# Nanobody recognition of a helical surface on an ABC transporter

The target is an ABC transporter protein from the Bacillaceae, and the sequence used here may represent a single domain. Its binding site is largely helical, with acidic side chains lying among aliphatic and aromatic ones and with loop residues completing the surface.

Target sequence: MRDELMRIFANWEKELEKNEWYFSDCYEELTMNLAPFEAFSAIPDVISVLLTVKDSFLLNETIDFLDTLYIIADTTEIHPMLQAECENIRLHIQRFGDNHSHVAWKVLKRMLRISEMP

Starting nanobody (VHH): EVQLLESGGGEVQPGGSLRLSCAASGFTLSKYAMSWYRQAPGKQREWVSYIFRSGRTLYAESVKGRFTISRDNAKNTLYLQMSSLRAEDTAVYYCAKARRGSFGMIFYPEFLVWGQGTLVTVKP

A model of the two together, with the target as the first chain:
């Protein structure tokens, strides 16, 4: 999953200029054949990408993909990697994110019923 | 102006069926991912179903096998066929459109364009 995301991100500005649906089409292709347990197993790779991305647009797309994987996984189980990195993700969003990032992160925490401070 | 108009709600007995419609205007429905949400009294709006631009569908676990999302591109209309209805399905049902074409955006109520809703009541 990590390598596919990095390829999608490599020329994203030019690809998005050609196709306003670039991320939507890429993400559908990556997820179309994922079983729920495969979506859950992909979560660590997406978290590792999230923590390296400094562009707010790409950060938003990465969080959106994480939320999508959890929808496909169809569980409220908190992945051990997500549990371990929760504070680092929060700090990363605070530093590099925007209003969209904060909303997307809040939605994920609500979906998983994580008791949280803002 | 983008508008979404839900219809087809009503009262039904447990085990019954309803088809909800969402007439779209101001945009081409098939060019966007579309979704159904519902809001039970005193609860937050929750996601029910999603249809990709490609026509691929996703469902919340609570409605899998009972609900079917579909669209008629010639009528610019989204549908939710509901069957085997239960008391916990009682809610106002909303269709929703992303404000842009991002796949992830449809999971965030703050970023959606909403219809006015249609009430479904499943009698206990």
């Amino acid at each position: 999953m990590r390598d596919e995301l990095m390829r999608i991100f490599a020329n994203w500005e030019k690809e998005l200029e050609k196709n306003e649906w670039y991320f939507s089409d890429c993400y559908e292709e990556l997820t179309m054949n994922l079983a729920p347990f495969e979506a859950f197993s992909a979560i660590p790779d997406v978290i590792s990408v999230l923590l390296t991305v400094k562009d707010s647009f790409l950060l938003n797309e990465t969080i959106d993909f994480l939320d999508t994987l959890y929808i496909i996984a169809d569980t409220t189980e908190i992945h051990p990697m997500l549990q371990a990195e929760c504070e680092n993700i929060r700090l990363h969003i605070q530093r590099f994110g925007d209003n969209h990032s904060h909303v997307a992160w809040k939605v994920l925490k609500r979906m998983l019923r994580i008791s949280e401070m803002p | 102006e983008v508008q979404l108009l839900e219809s087809g709600g009503g009262e039904v007995q447990p085990g019954g069926s309803l088809r909800l419609s969402c007439a779209a205007s101001g945009f081409t429905l098939s060019k966007y991912a579309m979704s159904w949400y519902r809001q039970a009294p005193g609860k937050q709006r929750e996601w029910v179903s999603y249809i990709f631009r490609s026509g691929r569908t996703l469902y919340a676990e609570s409605v899998k096998g009972r609900f079917t999302i579909s669209r008629d591109n010639a009528k610019n209309t989204l549908y939710l066929q509901m069957s085997s209805l239960r008391a916990e399905d009682t809610a106002v049902y909303y269709c929703a459109k992303a404000r842009r074409g991002s796949f992830g955006m449809i999971f965030y109520p703050e970023f959606l364009v909403w219809g006015q809703g249609t009430l479904v009541t499943v009698k206990p």

Residues are numbered sequentially along each chain, without an antibody numbering scheme. Every structure described here, and every gain, loss or lack of change in binding, is computed rather than measured. Each mutant is made from and compared with the reference, the best design up to that point.

In the starting model, the nanobody's CDR2 loop lies against target Asp25, Glu28 and Thr31. Its CDR3 loop reaches target Tyr27, the stretch from Asp64 to Ile71, and another from His100 to Val107. CDR1 rests on target Trp21, and framework Lys64 forms a salt bridge with target Asp74.

## CDR2 at target Glu28, and the end of CDR3

The double mutant Phe52Asn+Met105Leu is predicted to bind more weakly than the starting design. In the reference, Phe52 of CDR2 lies against target Glu28, while Met105 of CDR3 only grazes target Asp64 and His100. The mutant cannot be placed reliably on the target, so its contacts are unknown. Loss of the aromatic ring may matter, but the two replacements cannot be judged separately, and neither is kept.

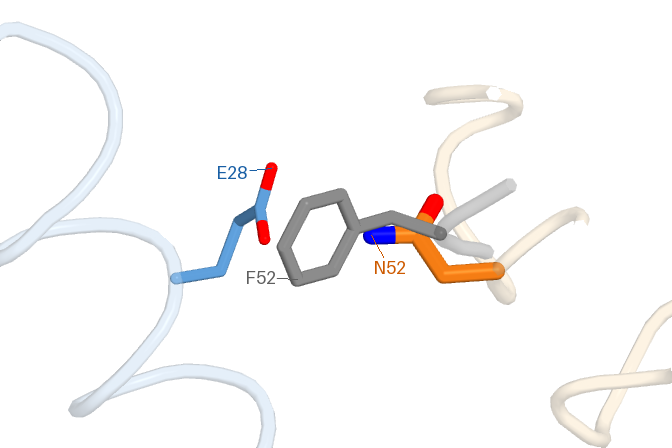
The Phe52Asn replacement beside target Glu28, with the old side chain in gray, the new one in orange and the target in blue. Only one of the repeated predictions is pictured each time, with dashes for its possible hydrogen bonds; only those that persist from model to model count as bonds in the text.

Phe111Asp leaves predicted affinity essentially unchanged. Phe111, late in CDR3, covers target His100 and Val103, whereas the aspartate only brushes His100. Elsewhere, nanobody Met105 settles against target Thr68, which may offset the lost packing. The ring appears dispensable in this setting, but removing it brings no advantage, and the reference stands.

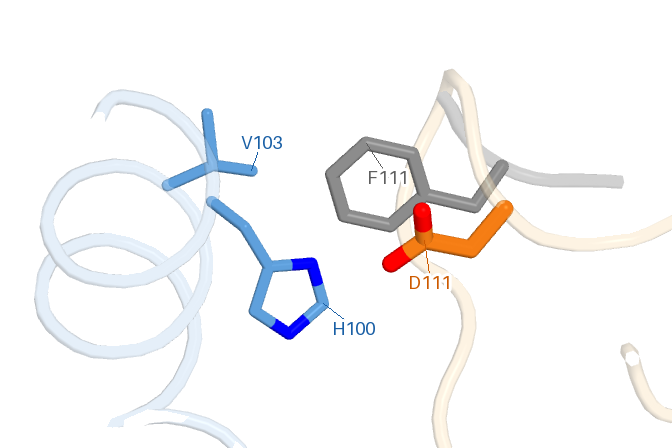
Phe111Asp, shown with target His100 and Val103.

Phe52Lys is expected to reduce affinity. A lysine might seem a natural partner for target Glu28, against which the phenylalanine rests, but no dependable model of the complex emerges to support a salt bridge. Both mutants with a polar residue here fare worse, suggesting that the position needs nonpolar bulk more than a complementary charge. Phe52 stays.

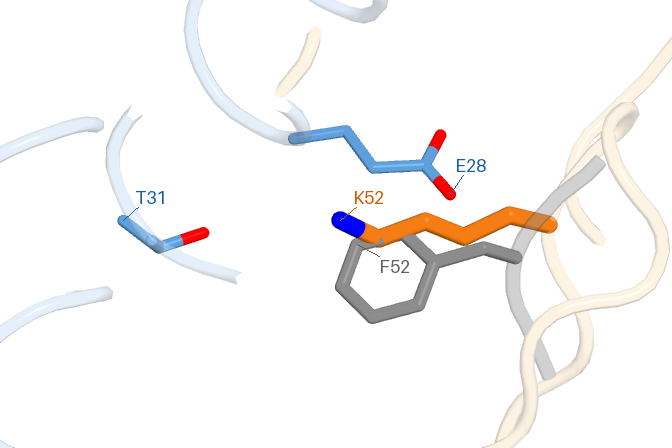
Phe52Lys, with target Glu28 and Thr31 nearby.

The CDR2 mutant Ser54Asn is predicted to bind more tightly. Serine hydrogen-bonds to target Glu28; asparagine lies against that residue and bonds to it through the backbone. Its neighbours adjust as well. Nanobody Arg53 gains a hydrogen bond to target Ser24 and a backbone hydrogen bond to Glu28, and nanobody Arg56 gains one to the backbone of target Leu34 while leaving Met32. Nanobody Phe52 loses its contact with Glu28. The benefit plausibly comes from this reorganized polar network as a whole, and the mutant becomes the reference.

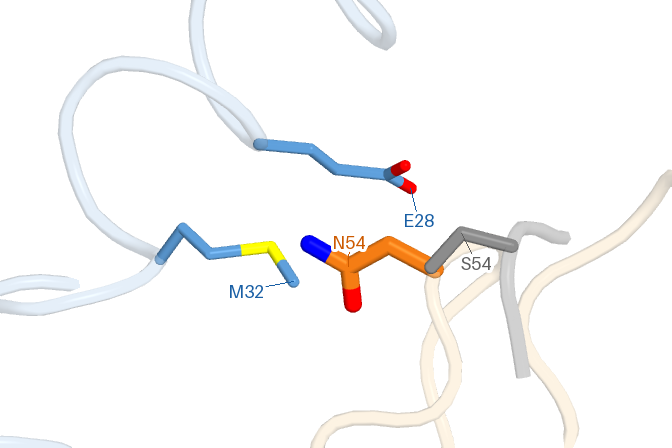
Ser54Asn, alongside target Glu28 and Met32.

## CDR3 across the helices, and its CDR2 neighbours

With Phe103Leu, predicted binding stays about the same. Phe103 of CDR3 sits against target Tyr27, Glu28 and Thr68, and leucine reaches the same residues. Hydrophobic bulk therefore seems sufficient here, with or without aromaticity. The reference retains phenylalanine.

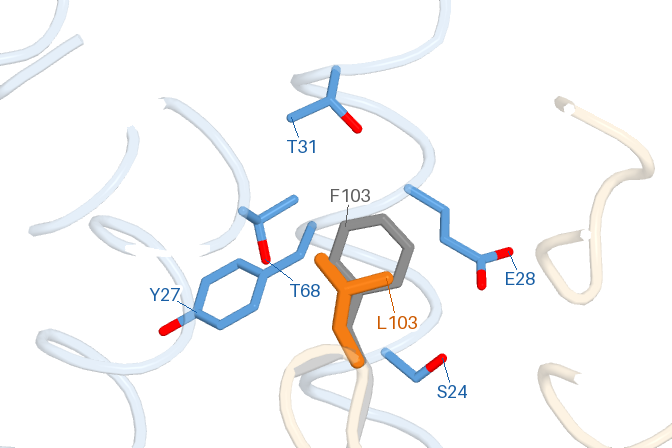
Phe103Leu among target Ser24, Tyr27, Glu28, Thr31 and Thr68.

Tyr108Phe is expected to reduce affinity sharply. In the reference, this CDR3 tyrosine hydrogen-bonds to target Asp64 and Asp67 and also lies against them and against His100, Val103, Ala104 and Val107. Phenylalanine lacks only the hydroxyl, yet the mutant has no well-defined binding mode. The likely explanation is that the hydroxyl anchors the ring to the aspartates, since carboxylates are costly to cover without a hydrogen-bond partner. Tyr108 is retained.

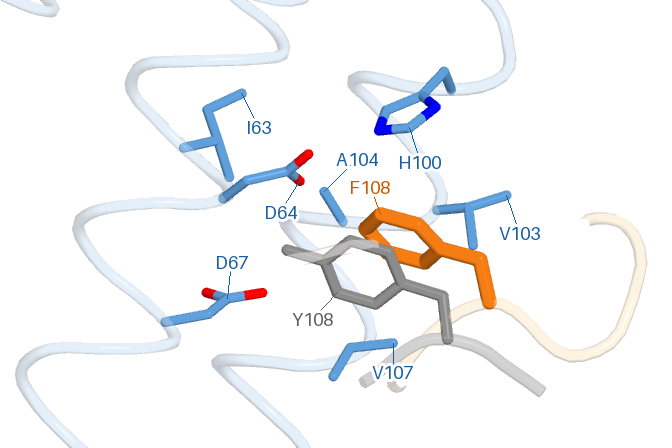
Tyr108Phe, surrounded by target residues including Asp64, Asp67, His100 and Val107.

Leu58Ala+Gly101Pro is expected to enhance affinity. In CDR2, shortening Leu58 leaves only a glancing contact with target Ile71, and nanobody Phe52 now rests on that isoleucine. In CDR3, the backbone hydrogen bond from Gly101 to target Ser24 gives way to proline packing against target Glu20 and Trp21. Nanobody Arg53 exchanges its backbone bond to target Glu28 for a salt bridge, while nanobody Ser102 loses a hydrogen bond to target Asp64. Proline may both add contact surface and stiffen the loop, although neither replacement is tested alone. Both enter the reference.

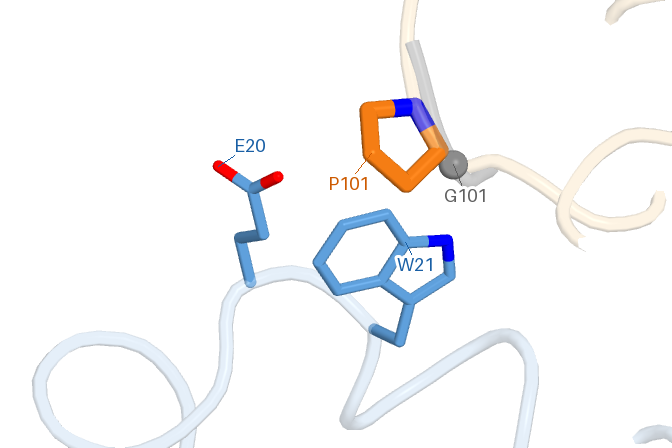
The Gly101Pro replacement next to target Glu20 and Trp21.

The mutant Asn54Gln+Phe111Pro is predicted to bind far more weakly. It alters both the asparagine that engages target Glu28 and the ring that covers target His100 and Val103, and its position on the target is too uncertain to interpret. Because aspartate is tolerated at nanobody position 111, loss of the ring alone seems an unlikely cause. Proline could distort CDR3, or the longer glutamine could upset the CDR2 network. Neither is carried forward.

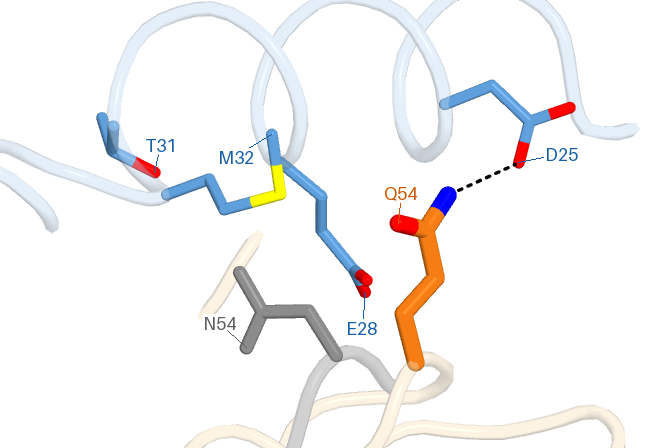
The Asn54Gln replacement with target Asp25, Glu28, Thr31 and Met32.

For Phe103Asn+Phe107His, the prediction is much weaker binding. Nanobody Phe103 normally contacts target Tyr27, Glu28 and Thr68, while Phe107 lies across target Asp67, Thr68 and Ile71. With both made more polar, no credible arrangement of the complex is found. CDR3 probably loses hydrophobic surface that it needs, though the share of each replacement is unresolved. The reference is unchanged.

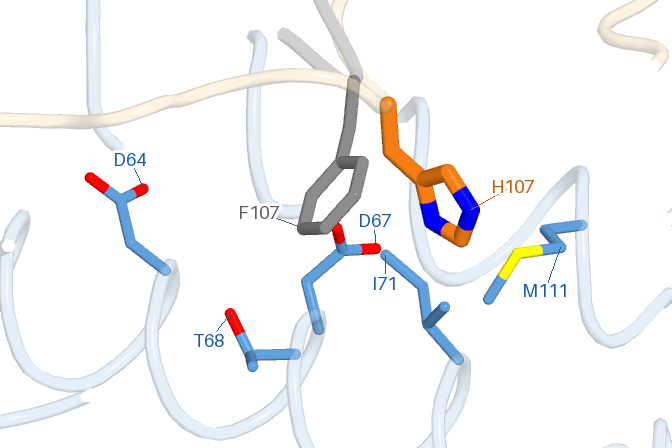
The Phe107His replacement of the double mutant, near target Asp67, Thr68 and Ile71.

Phe107Lys is expected to reduce affinity greatly. It puts a flexible cation where the ring meets target Asp67, Thr68 and Ile71, and the resulting complex cannot be modelled with confidence. As at nanobody position 52, a nearby carboxylate does not ensure that lysine is welcome, perhaps because the charge would have to shed water beside nonpolar surface. The replacement is dropped.

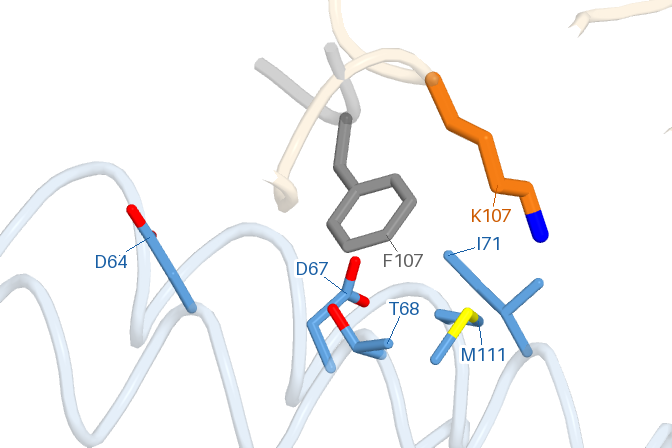
Phe107Lys, with target Asp64, Asp67, Thr68, Ile71 and Met111.

## CDR2 beside target Ile72

Arg56Phe is predicted to tighten binding. The arginine hydrogen-bonds to the backbone of target Thr31 and Leu34 and leans on Ile72. Phenylalanine gives up those bonds but keeps the Ile72 contact, and nanobody Phe103 additionally reaches target Ser24. Hydrogen bonds at a protein surface compete with water and may contribute little, so a rigid nonpolar ring may simply be the better partner for the isoleucine. This mutant becomes the reference.

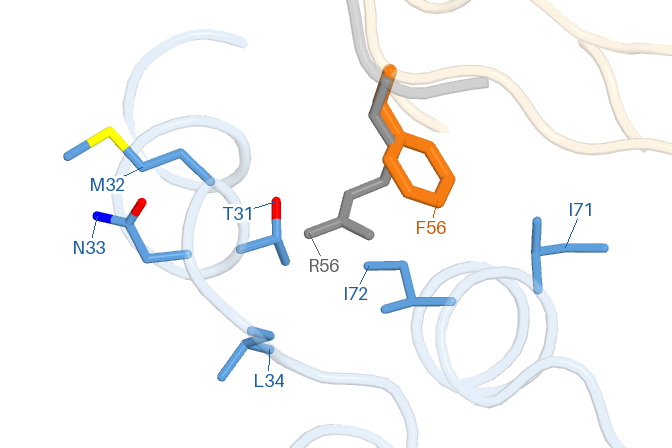
Arg56Phe near target Thr31, Leu34, Ile71 and Ile72.

Phe56Val, at the same position, is predicted to bind more weakly. Whereas the ring reaches target Ile72, valine makes no persistent contact with the target. Hydrophobicity alone thus appears insufficient, as the side chain must also span the gap. Phe56 remains.

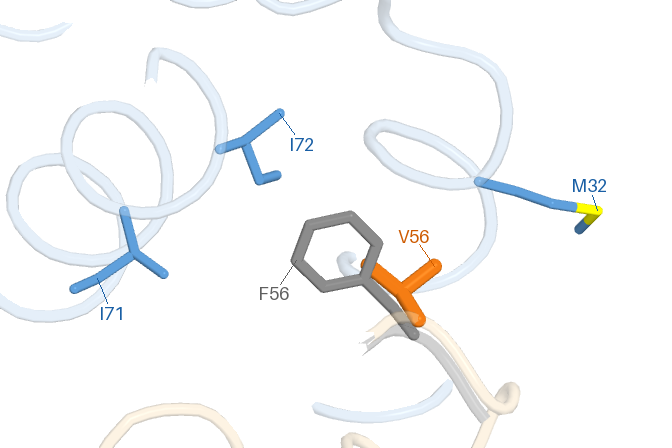
Phe56Val, shown with target Met32, Ile71 and Ile72.

## The middle of CDR3, from target Glu61 to Ile71

Phe107His, now made alone, is expected to reduce affinity markedly. Histidine still meets target Asp67 and Ile71 but no longer Thr68. The adjacent nanobody Tyr108 loses its hydrogen bond to target Asp64 and its contact with Val103. A new salt bridge from nanobody Arg100 to target Glu61, and packing of nanobody Met105 against target His100, apparently fail to compensate. The more polar ring may suit Ile71 poorly and unsettle the tyrosine. It is not adopted.

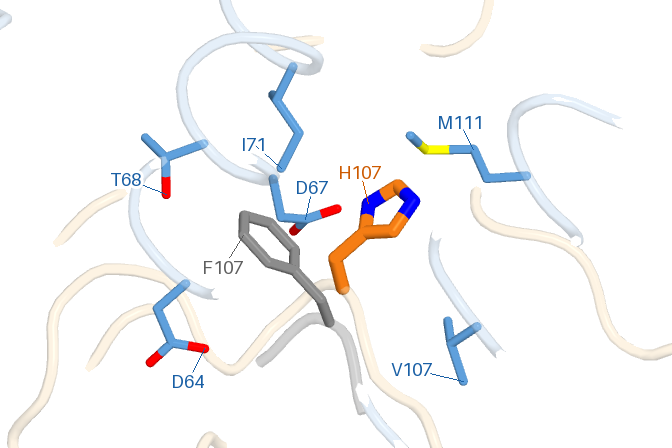
The single replacement Phe107His, with target Asp64, Asp67, Thr68 and Ile71.

The Gly104Asn mutant is predicted to bind much more weakly. Glycine sits just within reach of target Asp64 and Thr68; asparagine finds no stable partner, and nanobody Tyr50 loses its contact with target Ile71. These small changes do not readily explain so large an effect. The loop may need a backbone conformation, or a closeness of approach, that glycine allows. Gly104 is kept.

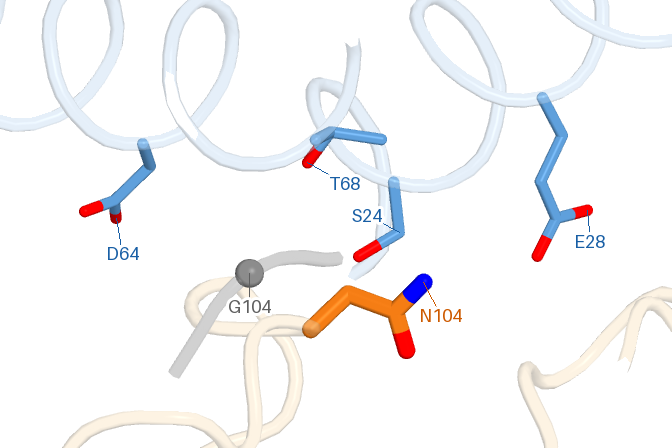
Gly104Asn amid target Ser24, Glu28, Asp64 and Thr68.

Ser102Phe lowers the expected affinity. Serine makes only light contact with target Trp21, Ser24 and Asp64, and the much larger phenylalanine merely skims Ser24 and Glu61, although nanobody Pro101 gains a backbone hydrogen bond to Ser24. The ring seems to find no nonpolar surface to cover in these polar surroundings. The reference keeps serine.

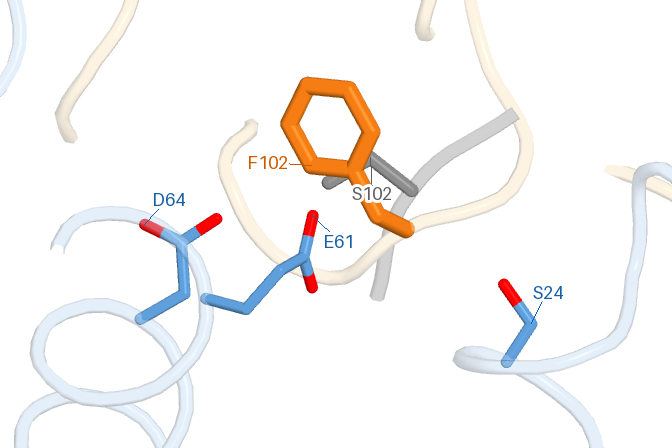
Ser102Phe, beside target Ser24, Glu61 and Asp64.

Phe107Leu is expected to enhance affinity. Leucine keeps the contacts with target Asp67 and Ile71 and gives up Thr68, while nanobody Phe103 ceases to pack against target Ser24. The contacts alone do not account for the gain. Leucine and histidine meet the same target residues with opposite outcomes, which suggests that nonpolar character matters more here than reaching Thr68, and leucine may fit more comfortably than phenylalanine. The replacement is carried forward.

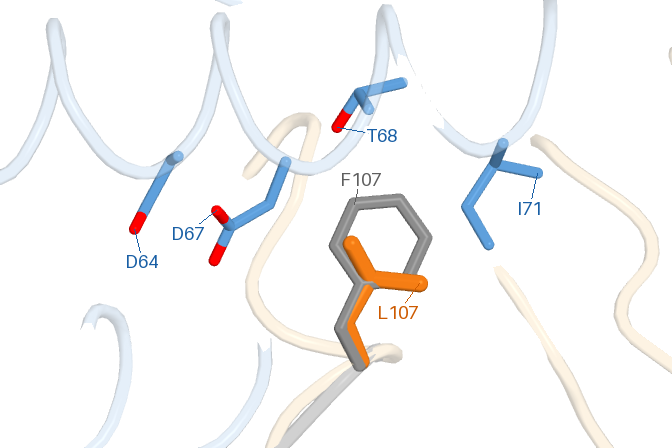
Phe107Leu, with target Asp64, Asp67, Thr68 and Ile71.

## The interface as a whole

The best design of the series is Ser54Asn+Arg56Phe+Leu58Ala+Gly101Pro+Phe107Leu. It is predicted to bind far more tightly than the starting nanobody, and its interface is modelled with confidence.

Final sequence: EVQLLESGGGEVQPGGSLRLSCAASGFTLSKYAMSWYRQAPGKQREWVSYIFRNGFTAYAESVKGRFTISRDNAKNTLYLQMSSLRAEDTAVYYCAKARRPSFGMILYPEFLVWGQGTLVTVKP

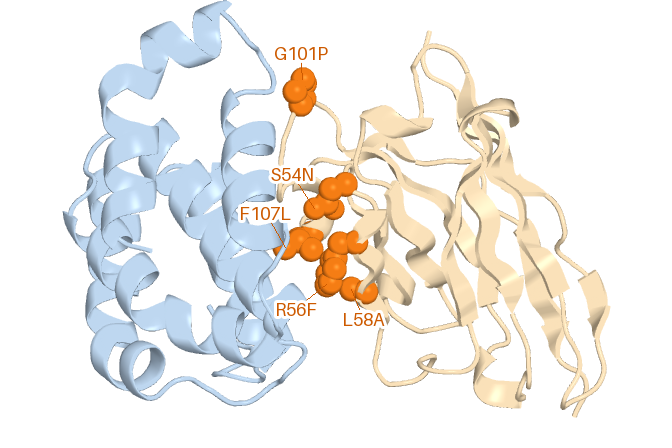
The whole final complex, with the target in pale blue, the nanobody in pale orange and the side chains that differ from the start as orange spheres.

The predictions favor a CDR3 built around Tyr108, whose hydroxyl can engage target Asp64 and Asp67 while its ring lies against the helix from His100 to Val107. Nanobody position 107 is best served by a nonpolar side chain against target Ile71, with leucine preferred, and position 103 accepts phenylalanine or leucine against target Tyr27 and Thr68. Small residues are favored at nanobody positions 102 and 104. Pro101, beside target Trp21, is supported in combination with Ala58.

In CDR2, the predictions favor phenylalanine at positions 52 and 56, facing target Ile71 and Ile72, with Arg53 pairing with target Asp25 and Glu28 and Asn54 resting against Glu28. They argue against lysine at nanobody position 52 or 107, histidine at 107, a short side chain at 56, added bulk at 102 or 104, and removal of the Tyr108 hydroxyl. Acidic as the site is, the models prefer a few well-placed polar groups amid close nonpolar packing to a general increase in positive charge.